The target is a type II toxin-antitoxin system RelE/ParE family toxin from Inhella sp.

Target sequence: MSSAQGGFQVSYTRQAQDDLLRLYDFLLARARHSEDLARAQEVIDQLREHVERRLSQTPHLYRHPLGNPHLRELVVAAPGAGYVALYDITDSRKVTVIAVRHQLEDDYL

Starting minibinder: NNGDFSFDEKELKKIVATQPTSEVEAVLAKDIRQAAKAGNEEASEKLIEIAAKAKHLQKLAEFLLKAYLFYLEMNN

Backbone model:
């Protein structure tokens, strides 16, 4: 339970969960050896840990995309890749991650 | 979608016993994804068990379990 002082409870929408699955599948499709499988797992684990740690502690720190007062983006740098988490601060104790994507997916077209 | 995934256990055990480790890894990594996405708990557990019983596949068995649990969590 994330009722610790100053902490927010971080949850994921169905869309965000599906995004995490899609990112995982993308990494696995490129894997050739067991080391690559372990690395794909590590990337997803580190992405989730980073998102949850940052958003549980300082969710107000990151900026709104394109003037939407309810949506914010967290950029996560990882070895060889960047990821973006779109989220909303739903109340004083809750943050909801709405979508997650690789930096190069939809936003560079 | 539920339970449409299946596999031939005898054939898979032959592959594990006779094929290079890299080929076995490719097959089992694909099968666990398909079994987990189909919600076939029995098939998923059997795939993990097969890898766990092979000495040379212990790291793969760890991966398969983590992948299965991840798919369960994200599909919940």
């Amino acid at each position: 339970m994330s009722s610790a002082q100053g902490g927010f409870q971080v949850s994921y929408t169905r869309q965000a969960q599906d995004d995490l699955l899609r990112l995982y599948d993308f990494l696995l499709a490129r894997a050739r050896h067991s080391e690559d499988l372990a690395r794909a797992q590590e990337v997803i684990d580190q992405l989730r840990e980073h998102v949850e740690r940052r958003l549980s502690q300082t969710p107000h720190l990151y900026r709104h995309p394109l003037g939407n007062p309810h949506l914010r983006e967290l950029v996560v740098a990882a070895p060889g890749a960047g990821y973006v988490a779109l989220y909303d601060i739903t109340d004083s104790r809750k943050v909801t991650v709405i979508a997650v994507r690789h930096q190069l997916e939809d936003d560079y077209l | 979608n539920n339970g449409d995934f299946s596999f031939d256990e005898k054939e898979l055990k032959k592959i594990v016993a006779t094929q290079p480790t890299s080929e076995v890894e490719a097959v089992l990594a694909k099968d666990i994804r398909q079994a987990a996405k189909a919600g076939n708990e029995e098939a998923s557990e059997k795939l993990i068990e097969i890898a766990a019983k092979a000495k040379h596949l212990q790291k793969l068995a760890e991966f398969l379990l983590k992948a299965y649990l991840f798919y369960l969590e994200m599909n919940n």

All structures and effects here are computed, so each outcome is a prediction and not a laboratory measurement.

## Variant 1

Q: The starting design is the first baseline. In its fourth helix, Phe63 rests against target Leu28 and Leu37, while Tyr71 lies against target Leu21 and Tyr24 and hydrogen-bonds to Asp25. What's the verdict on Phe63 to Met with Tyr71 to Trp?

A: Unfavourable, with much weaker predicted binding and no reliable placement on the target. Trp may fit Tyr71's space poorly, but the two effects cannot be separated.

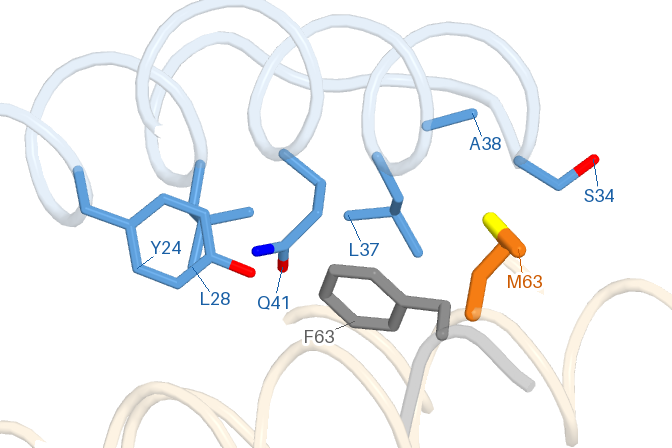
Phe63 to Met near target Leu28 and Leu37, with the old side chain gray, the new one orange and target residues blue. Only one of the repeated predictions is pictured each time, with dashes for its possible hydrogen bonds; the text counts only contacts that most of the models share.

## Variant 2

Q: Binder Glu73, also in helix 4, forms a salt bridge with target Arg48. Would Glu73 to Val, together with Tyr71 to Trp, help or hurt the interaction?

A: Hurt, and badly, by prediction. The binding mode becomes uncertain. Val cannot pair with a charge and Trp lacks the tyrosine hydroxyl, so either could be responsible.

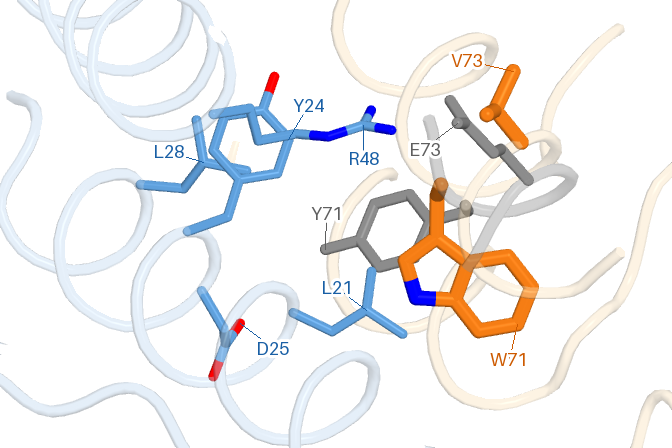
Tyr71 to Trp and Glu73 to Val, with target Leu21, Tyr24, Asp25 and Arg48.

## Variant 3

Q: Binder Lys66 in helix 4 leans on target Gln41, and the terminal Asn76 grazes target Arg14 and Gln17. Which direction does predicted affinity move with Lys66 to Ile and Asn76 to Thr?

A: Sharply downward, with no dependable complex. The modest original contacts do not explain so large a drop.

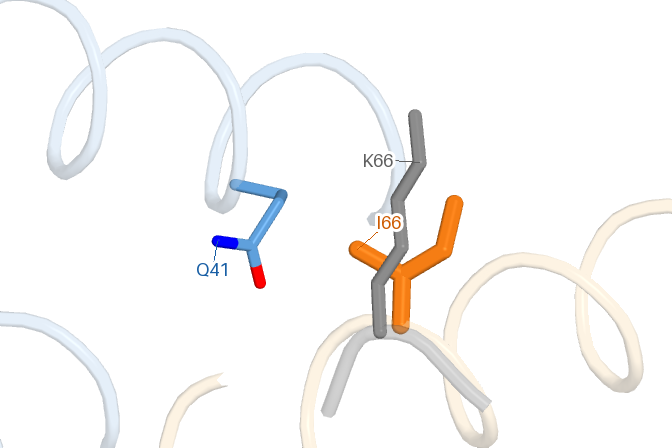
Lys66 to Ile beside target Gln41.

## Variant 4

Q: What's the verdict on binder Tyr71 to Ala alone, at the position touching target Leu21, Tyr24 and Asp25?

A: Unfavourable: predicted binding is far weaker, and the binder finds no convincing position. Ala removes both the ring and the hydroxyl, suggesting that Tyr71 is an anchor combining hydrophobic contact with a hydrogen bond.

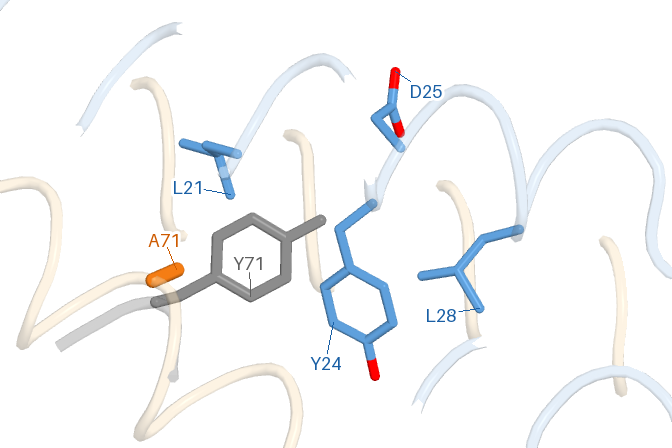
Tyr71 to Ala, with target Leu21, Tyr24, Asp25 and Leu28.

## Variant 5

Q: Binder Phe70 in helix 4 nestles among target Leu20, Leu21, Tyr24, Ile44 and Arg48. Would Phe70 to Trp help or hurt?

A: It is predicted to hurt greatly, leaving the docking unresolved. This mostly hydrophobic pocket probably matches a phenyl ring closely and accommodates the larger indole poorly.

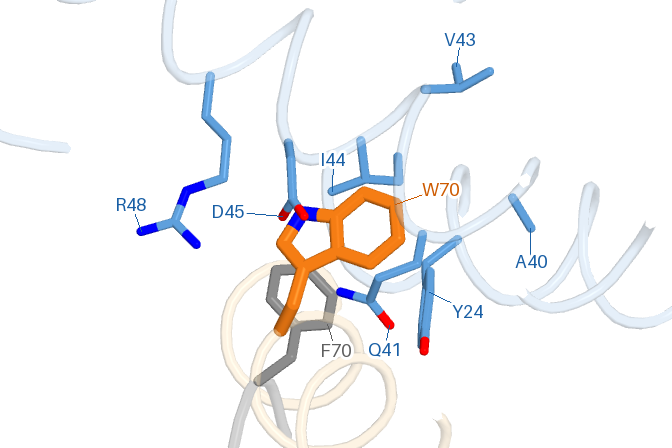
Phe70 to Trp, overlaid on the baseline pose, near target Tyr24, Ile44 and Arg48.

## Variant 6

Q: Binder Ala67 sits against target Tyr24, one helical turn from Phe70 and its pocket. Which way does predicted affinity move with Ala67 to Arg and Phe70 to Tyr?

A: Far downward, and no trustworthy arrangement emerges. Arg may crowd a tight spot, or the added hydroxyl may be unwelcome among nonpolar side chains.

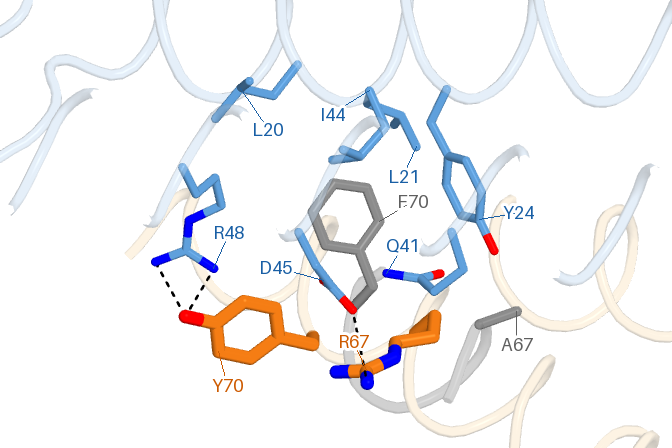
Ala67 to Arg and Phe70 to Tyr, with target Leu20, Leu21, Tyr24 and Ile44.

## Variant 7

Q: Binder Met74, late in helix 4, touches target Gln17, Leu20 and Leu21, and its backbone hydrogen-bonds to Arg14. What's the verdict on Met74 to Glu, with Tyr71 to Met at the neighbouring aromatic contact?

A: Unfavourable, with far weaker modelled binding and an uncertain pose. A charge beside leucines is plausibly costly, though losing Tyr71 might suffice by itself.

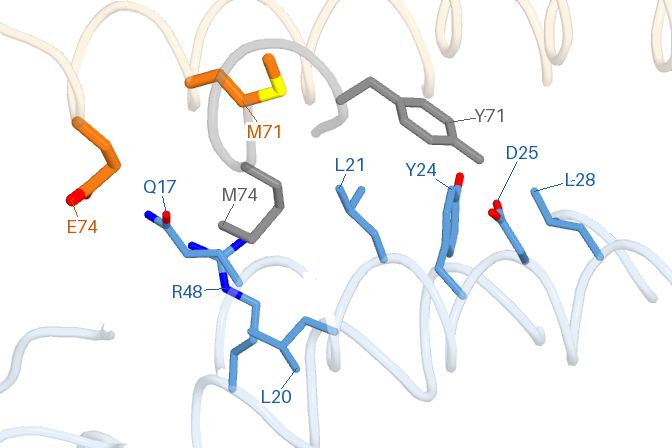
Met74 to Glu and Tyr71 to Met, overlaid on the baseline pose, with target Gln17, Leu20, Leu21 and Tyr24.

## Variant 8

Q: In binder helix 2, Glu25 hydrogen-bonds to the side chain and backbone of target Ser34. Binder Arg33 lies along target Leu28 and forms a salt bridge with Asp25. Would Glu25 to Asp with Arg33 to Gln help or hurt?

A: Hurt, severely, in the prediction, which yields no settled complex. Neutral Gln cannot keep the salt bridge, and the shorter Asp may fall short of target Ser34.

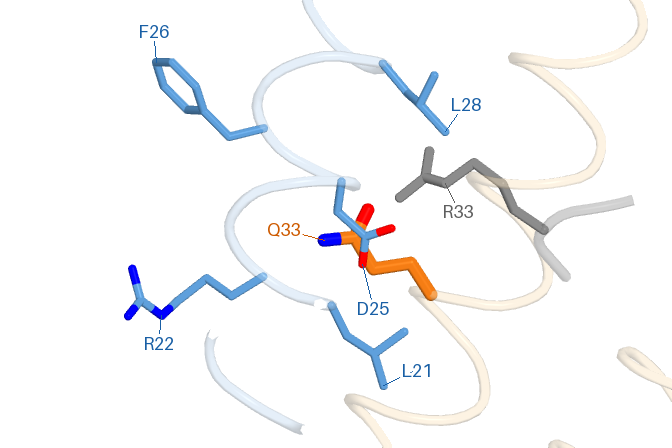
Arg33 to Gln, overlaid on the baseline pose, near target Asp25 and Leu28.

## Variant 9

Q: Binder Tyr71 hydrogen-bonds to target Asp25, and binder Glu73 pairs with target Arg48. Where does predicted affinity go with Tyr71 to Phe and Glu73 to Asp?

A: Steeply downward, with the binder's placement in doubt. Both mutations are conservative, so the hydroxyl, the acid's reach or both seem to matter.

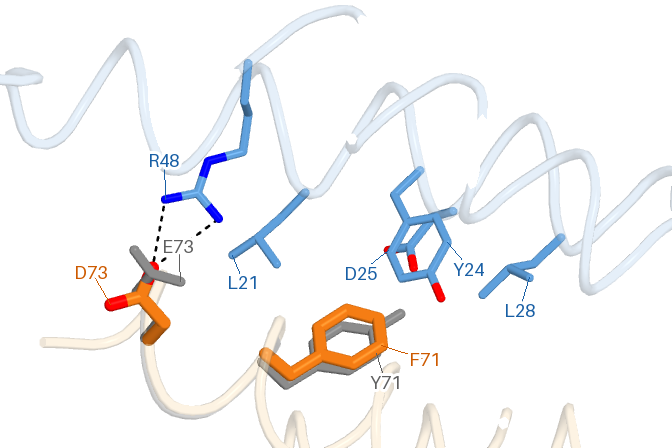
Tyr71 to Phe and Glu73 to Asp, with target Tyr24, Asp25 and Arg48.

## Variant 10

Q: Binder Arg33 pairs with target Asp25, and binder Phe70 fills the pocket by target Tyr24 and Ile44. What's the verdict on Arg33 to His with Phe70 to Val?

A: Unfavourable: computed binding is much weaker, without a credible pose. His is shorter and mostly uncharged, while Val probably underfills the pocket. Neither can be singled out.

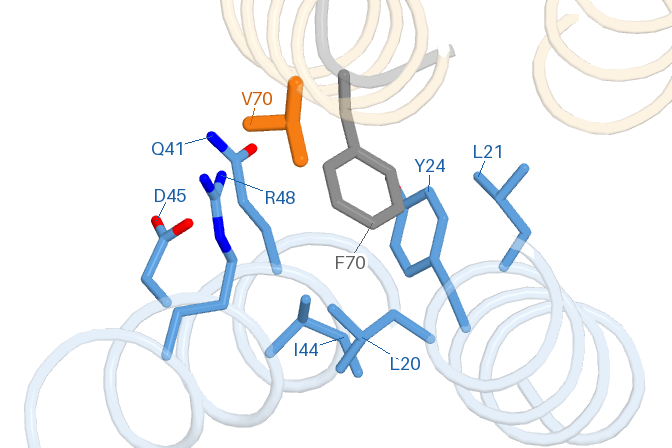
Phe70 to Val among target Leu20, Leu21, Tyr24 and Ile44.

## Variant 11

Q: Binder Ala29 in helix 2 touches target Leu37. Would Ala29 to Val help or hurt the interaction?

A: Help. Predicted binding improves, and this variant becomes the baseline. Val29 still meets target Leu37, and its extra methyl groups probably make a snugger hydrophobic fit. Binder Lys66 loses its close contact with target Gln41, suggesting that this contact is dispensable.

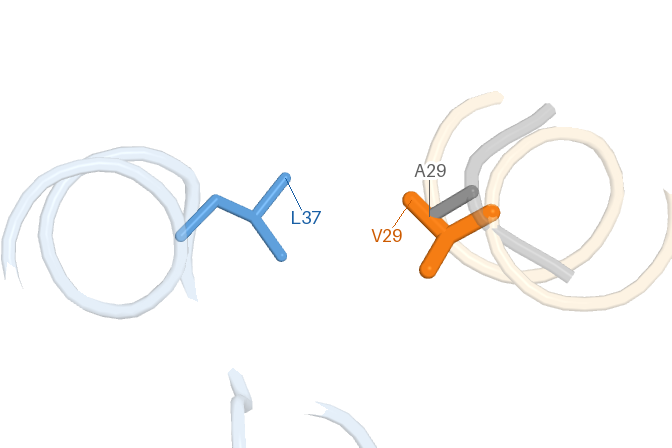
Ala29 to Val beside target Leu37.

## Variant 12

Q: In the Val29 baseline, binder Arg33 still meets target Asp25 and Leu28, and binder Ala67 touches target Tyr24. Which direction does predicted affinity move with Arg33 to Glu and Ala67 to Glu?

A: Strongly downward, with no clear docking. Glu33 would likely repel target Asp25, and Glu67 may be too large or too polar for its spot.

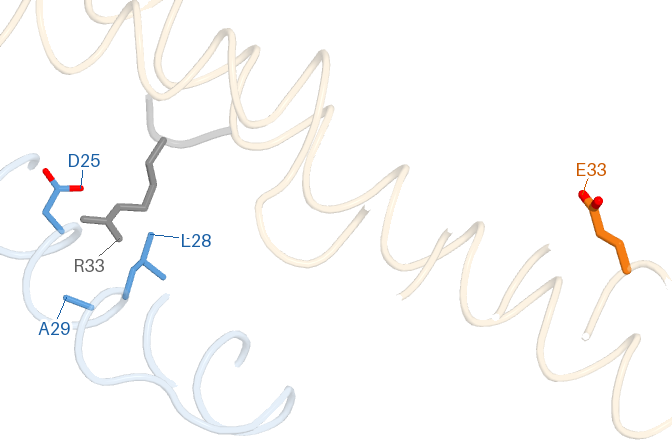
Arg33 to Glu, overlaid on the baseline pose, with target Asp25, Leu28 and Ala29.

## Variant 13

Q: Binder Phe70 occupies its hydrophobic pocket, while binder Asn75, at the end of helix 4, only brushes target Arg14 and Leu21. What's the verdict on Phe70 to His with Asn75 to Asp?

A: Unfavourable, with far weaker predicted binding and an unreliable pose. The smaller, more polar ring at 70 is the likelier cause, although this pair cannot establish that.

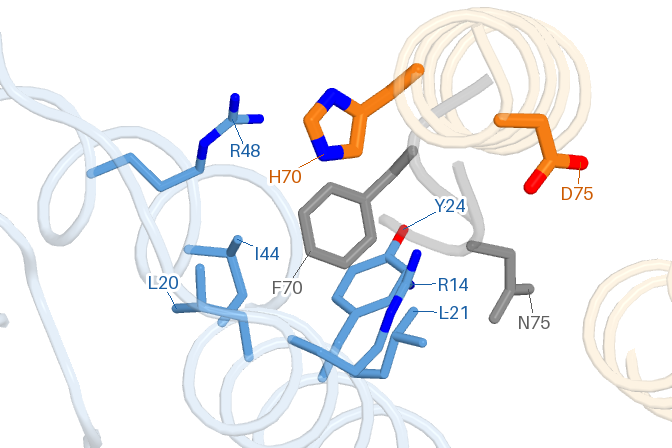
Phe70 to His and Asn75 to Asp, overlaid on the baseline pose, with target Arg14, Leu21, Tyr24 and Ile44.

## Variant 14

Q: In this baseline, binder Glu25 just skims target His33 and Ser34, and binder Lys66 hardly reaches target Gln41. Would Glu25 to Asp with Lys66 to Asn help or hurt?

A: Hurt, considerably, according to the prediction, and the binding mode is undefined. Such faint contacts do not explain it. Asp and Asn both favour helices less than the residues they replace, which might contribute.

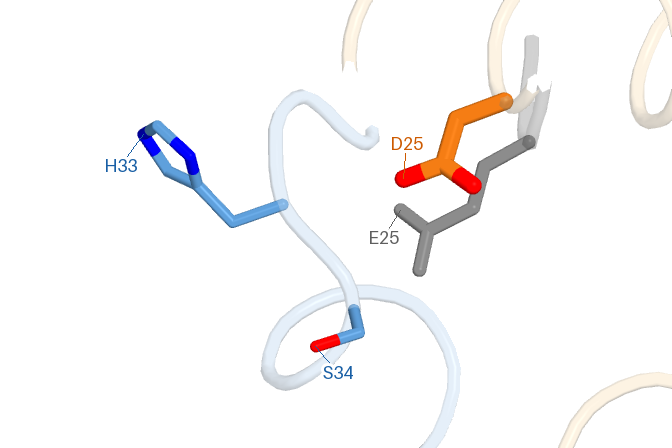
Glu25 to Asp, overlaid on the baseline pose, near target His33 and Ser34.

## Variant 15

Q: Binder Tyr71 retains its contacts with target Leu21, Tyr24 and Asp25. Which way does predicted affinity move with Tyr71 to Val?

A: Downward, again without a secure placement. Val is hydrophobic but offers neither the ring's broad face nor a hydrogen bond, so being nonpolar appears insufficient here.

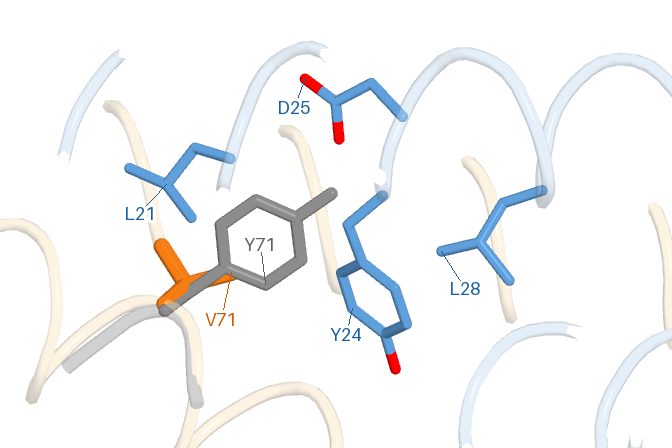
Tyr71 to Val, with target Leu21, Tyr24, Asp25 and Leu28.

## Variant 16

Q: What's the verdict on binder Arg33 to Ala alone, where Arg pairs with target Asp25 and lies against Leu28?

A: Unfavourable, with much weaker expected binding and no well-defined complex. This isolates Arg33, which probably serves twice: its charged tip meets the acid and its long stem covers the leucine.

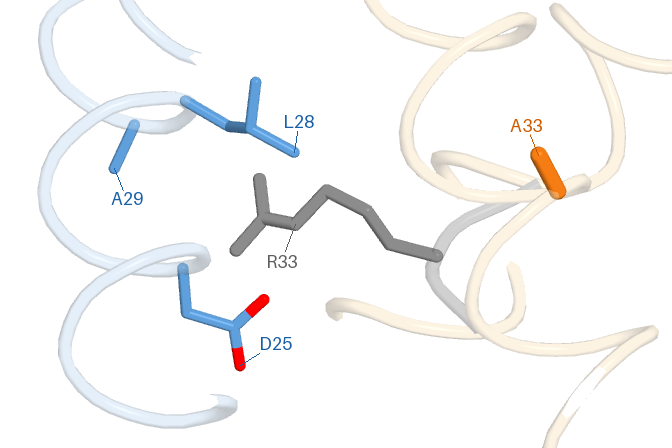
Arg33 to Ala, overlaid on the baseline pose, near target Asp25 and Leu28.

## Variant 17

Q: Would binder Glu73 to Ile, at the salt bridge with target Arg48, help or hurt?

A: The prediction says it hurts a great deal, and the pose is doubtful. Losing the charge pair is a plausible cause. The earlier variants with Val and shorter Asp are consistent with a need for both charge and reach, though each carried another mutation.

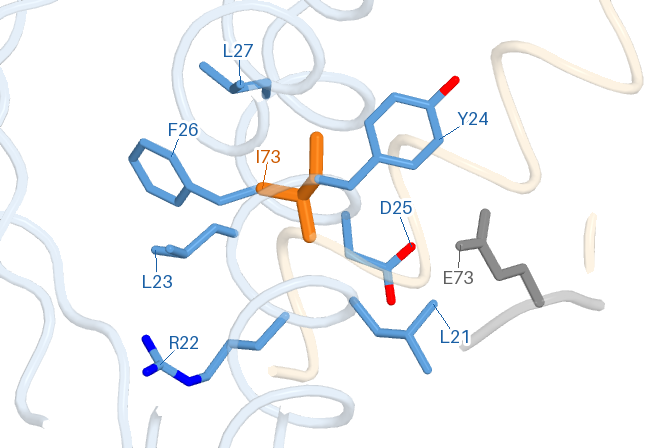
Glu73 to Ile, overlaid on the baseline pose, with target residues Leu21 through Leu27.

## Variant 18

Q: Binder Phe63 rests on target Leu28 and Leu37, and the backbone of binder Asn76 now hydrogen-bonds to target Arg14. Which direction does predicted affinity move with Phe63 to Glu and Asn76 to Gln?

A: Upward, by a large margin, and both mutations join the baseline. Glu63 lies against target Ser34, Leu37 and Ala38, while Gln76 only grazes Arg14. Binder Glu25 gains hydrogen bonds to target His33 and the Ser34 backbone. Binder Ala67 loses contact with target Tyr24, and binder Phe70 with target Leu20 and Arg48.

The binder seems to shift, perhaps because replacing the bulky ring lets it settle against the target around His33 and Ser34. Neither mutation is tested alone, so the credit belongs to the pair.

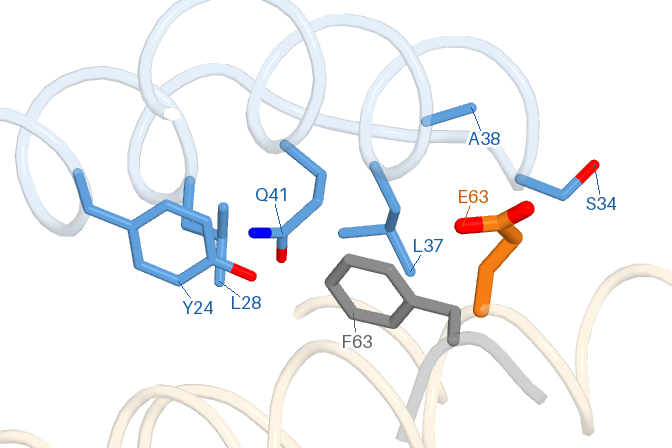
Phe63 to Glu, with target Leu28, Ser34, Leu37 and Ala38.

## Variant 19

Q: In helix 2 of this baseline, binder Ala26 makes a backbone-to-backbone hydrogen bond with target Arg32, and binder Ile32 has no consistent target contact. What's the verdict on Ala26 to Ser with Ile32 to Leu?

A: Unfavourable, with far weaker predicted binding and no firm pose. Ser could keep a backbone bond, so the contacts do not account for this. A disturbance of the binder's own helix or core is possible.

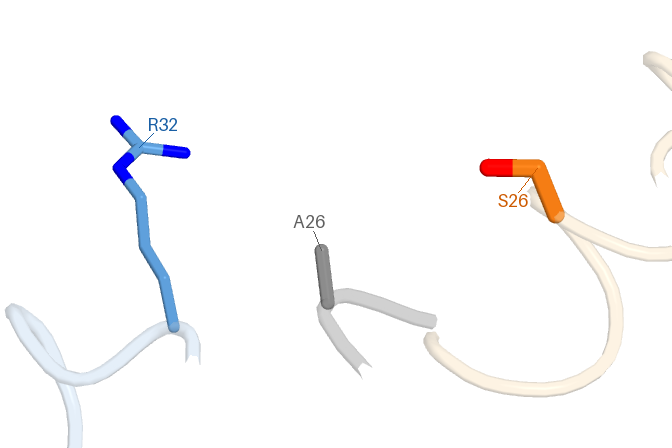
Ala26 to Ser, overlaid on the baseline pose, beside target Arg32.

## What this target wants

The best design is variant 18, which carries Ala29 to Val, Phe63 to Glu and Asn76 to Gln. Its modelled interface is confident, and it is predicted to bind far better than the start.

Final sequence: NNGDFSFDEKELKKIVATQPTSEVEAVLVKDIRQAAKAGNEEASEKLIEIAAKAKHLQKLAEELLKAYLFYLEMNQ

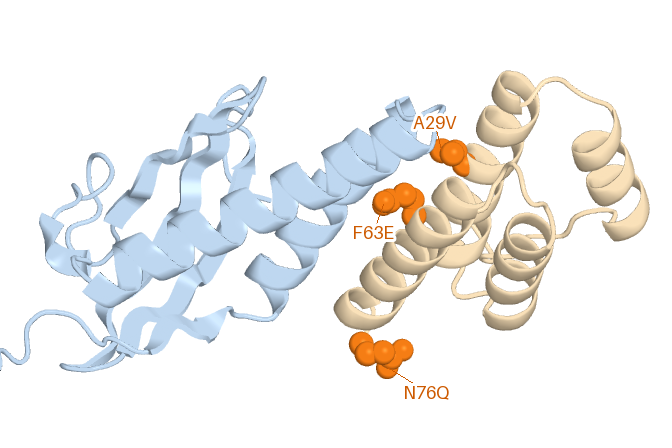
The final complex, with the target pale blue, the binder pale orange and the side chains that differ from the start as orange spheres.

The predictions favour a binder that covers the target's hydrophobic helical face with helix 4. That means Phe70 against target Leu21, Tyr24 and Ile44, with Tyr71 spanning target Leu21, Tyr24 and Leu28 and hydrogen-bonding to Asp25. Binder Met74 extends this nonpolar cover to target Leu20.

From helix 2, they favour long, positive side chains facing target Asp25, supplied by Arg33 and Lys37, although Lys37 is never varied. Position 29 prefers Val to Ala, and in the final model it touches target Leu37 and the loop from Ala31 to His33. Binder Glu25 and the Ala26 backbone hydrogen-bond to that loop. Position 63 need not be aromatic, since Glu there is favoured in combination with Gln76.

The single mutations argue against enlarging Phe70, shrinking Tyr71, truncating Arg33 or making Glu73 hydrophobic, even though the Glu73 salt bridge is not among the final contacts. The paired mutations suggest, less firmly, avoiding charge at binder positions 67 and 74 and polar rings at 70. Even conservative swaps at lightly engaged positions deserve caution, because some come with large predicted losses.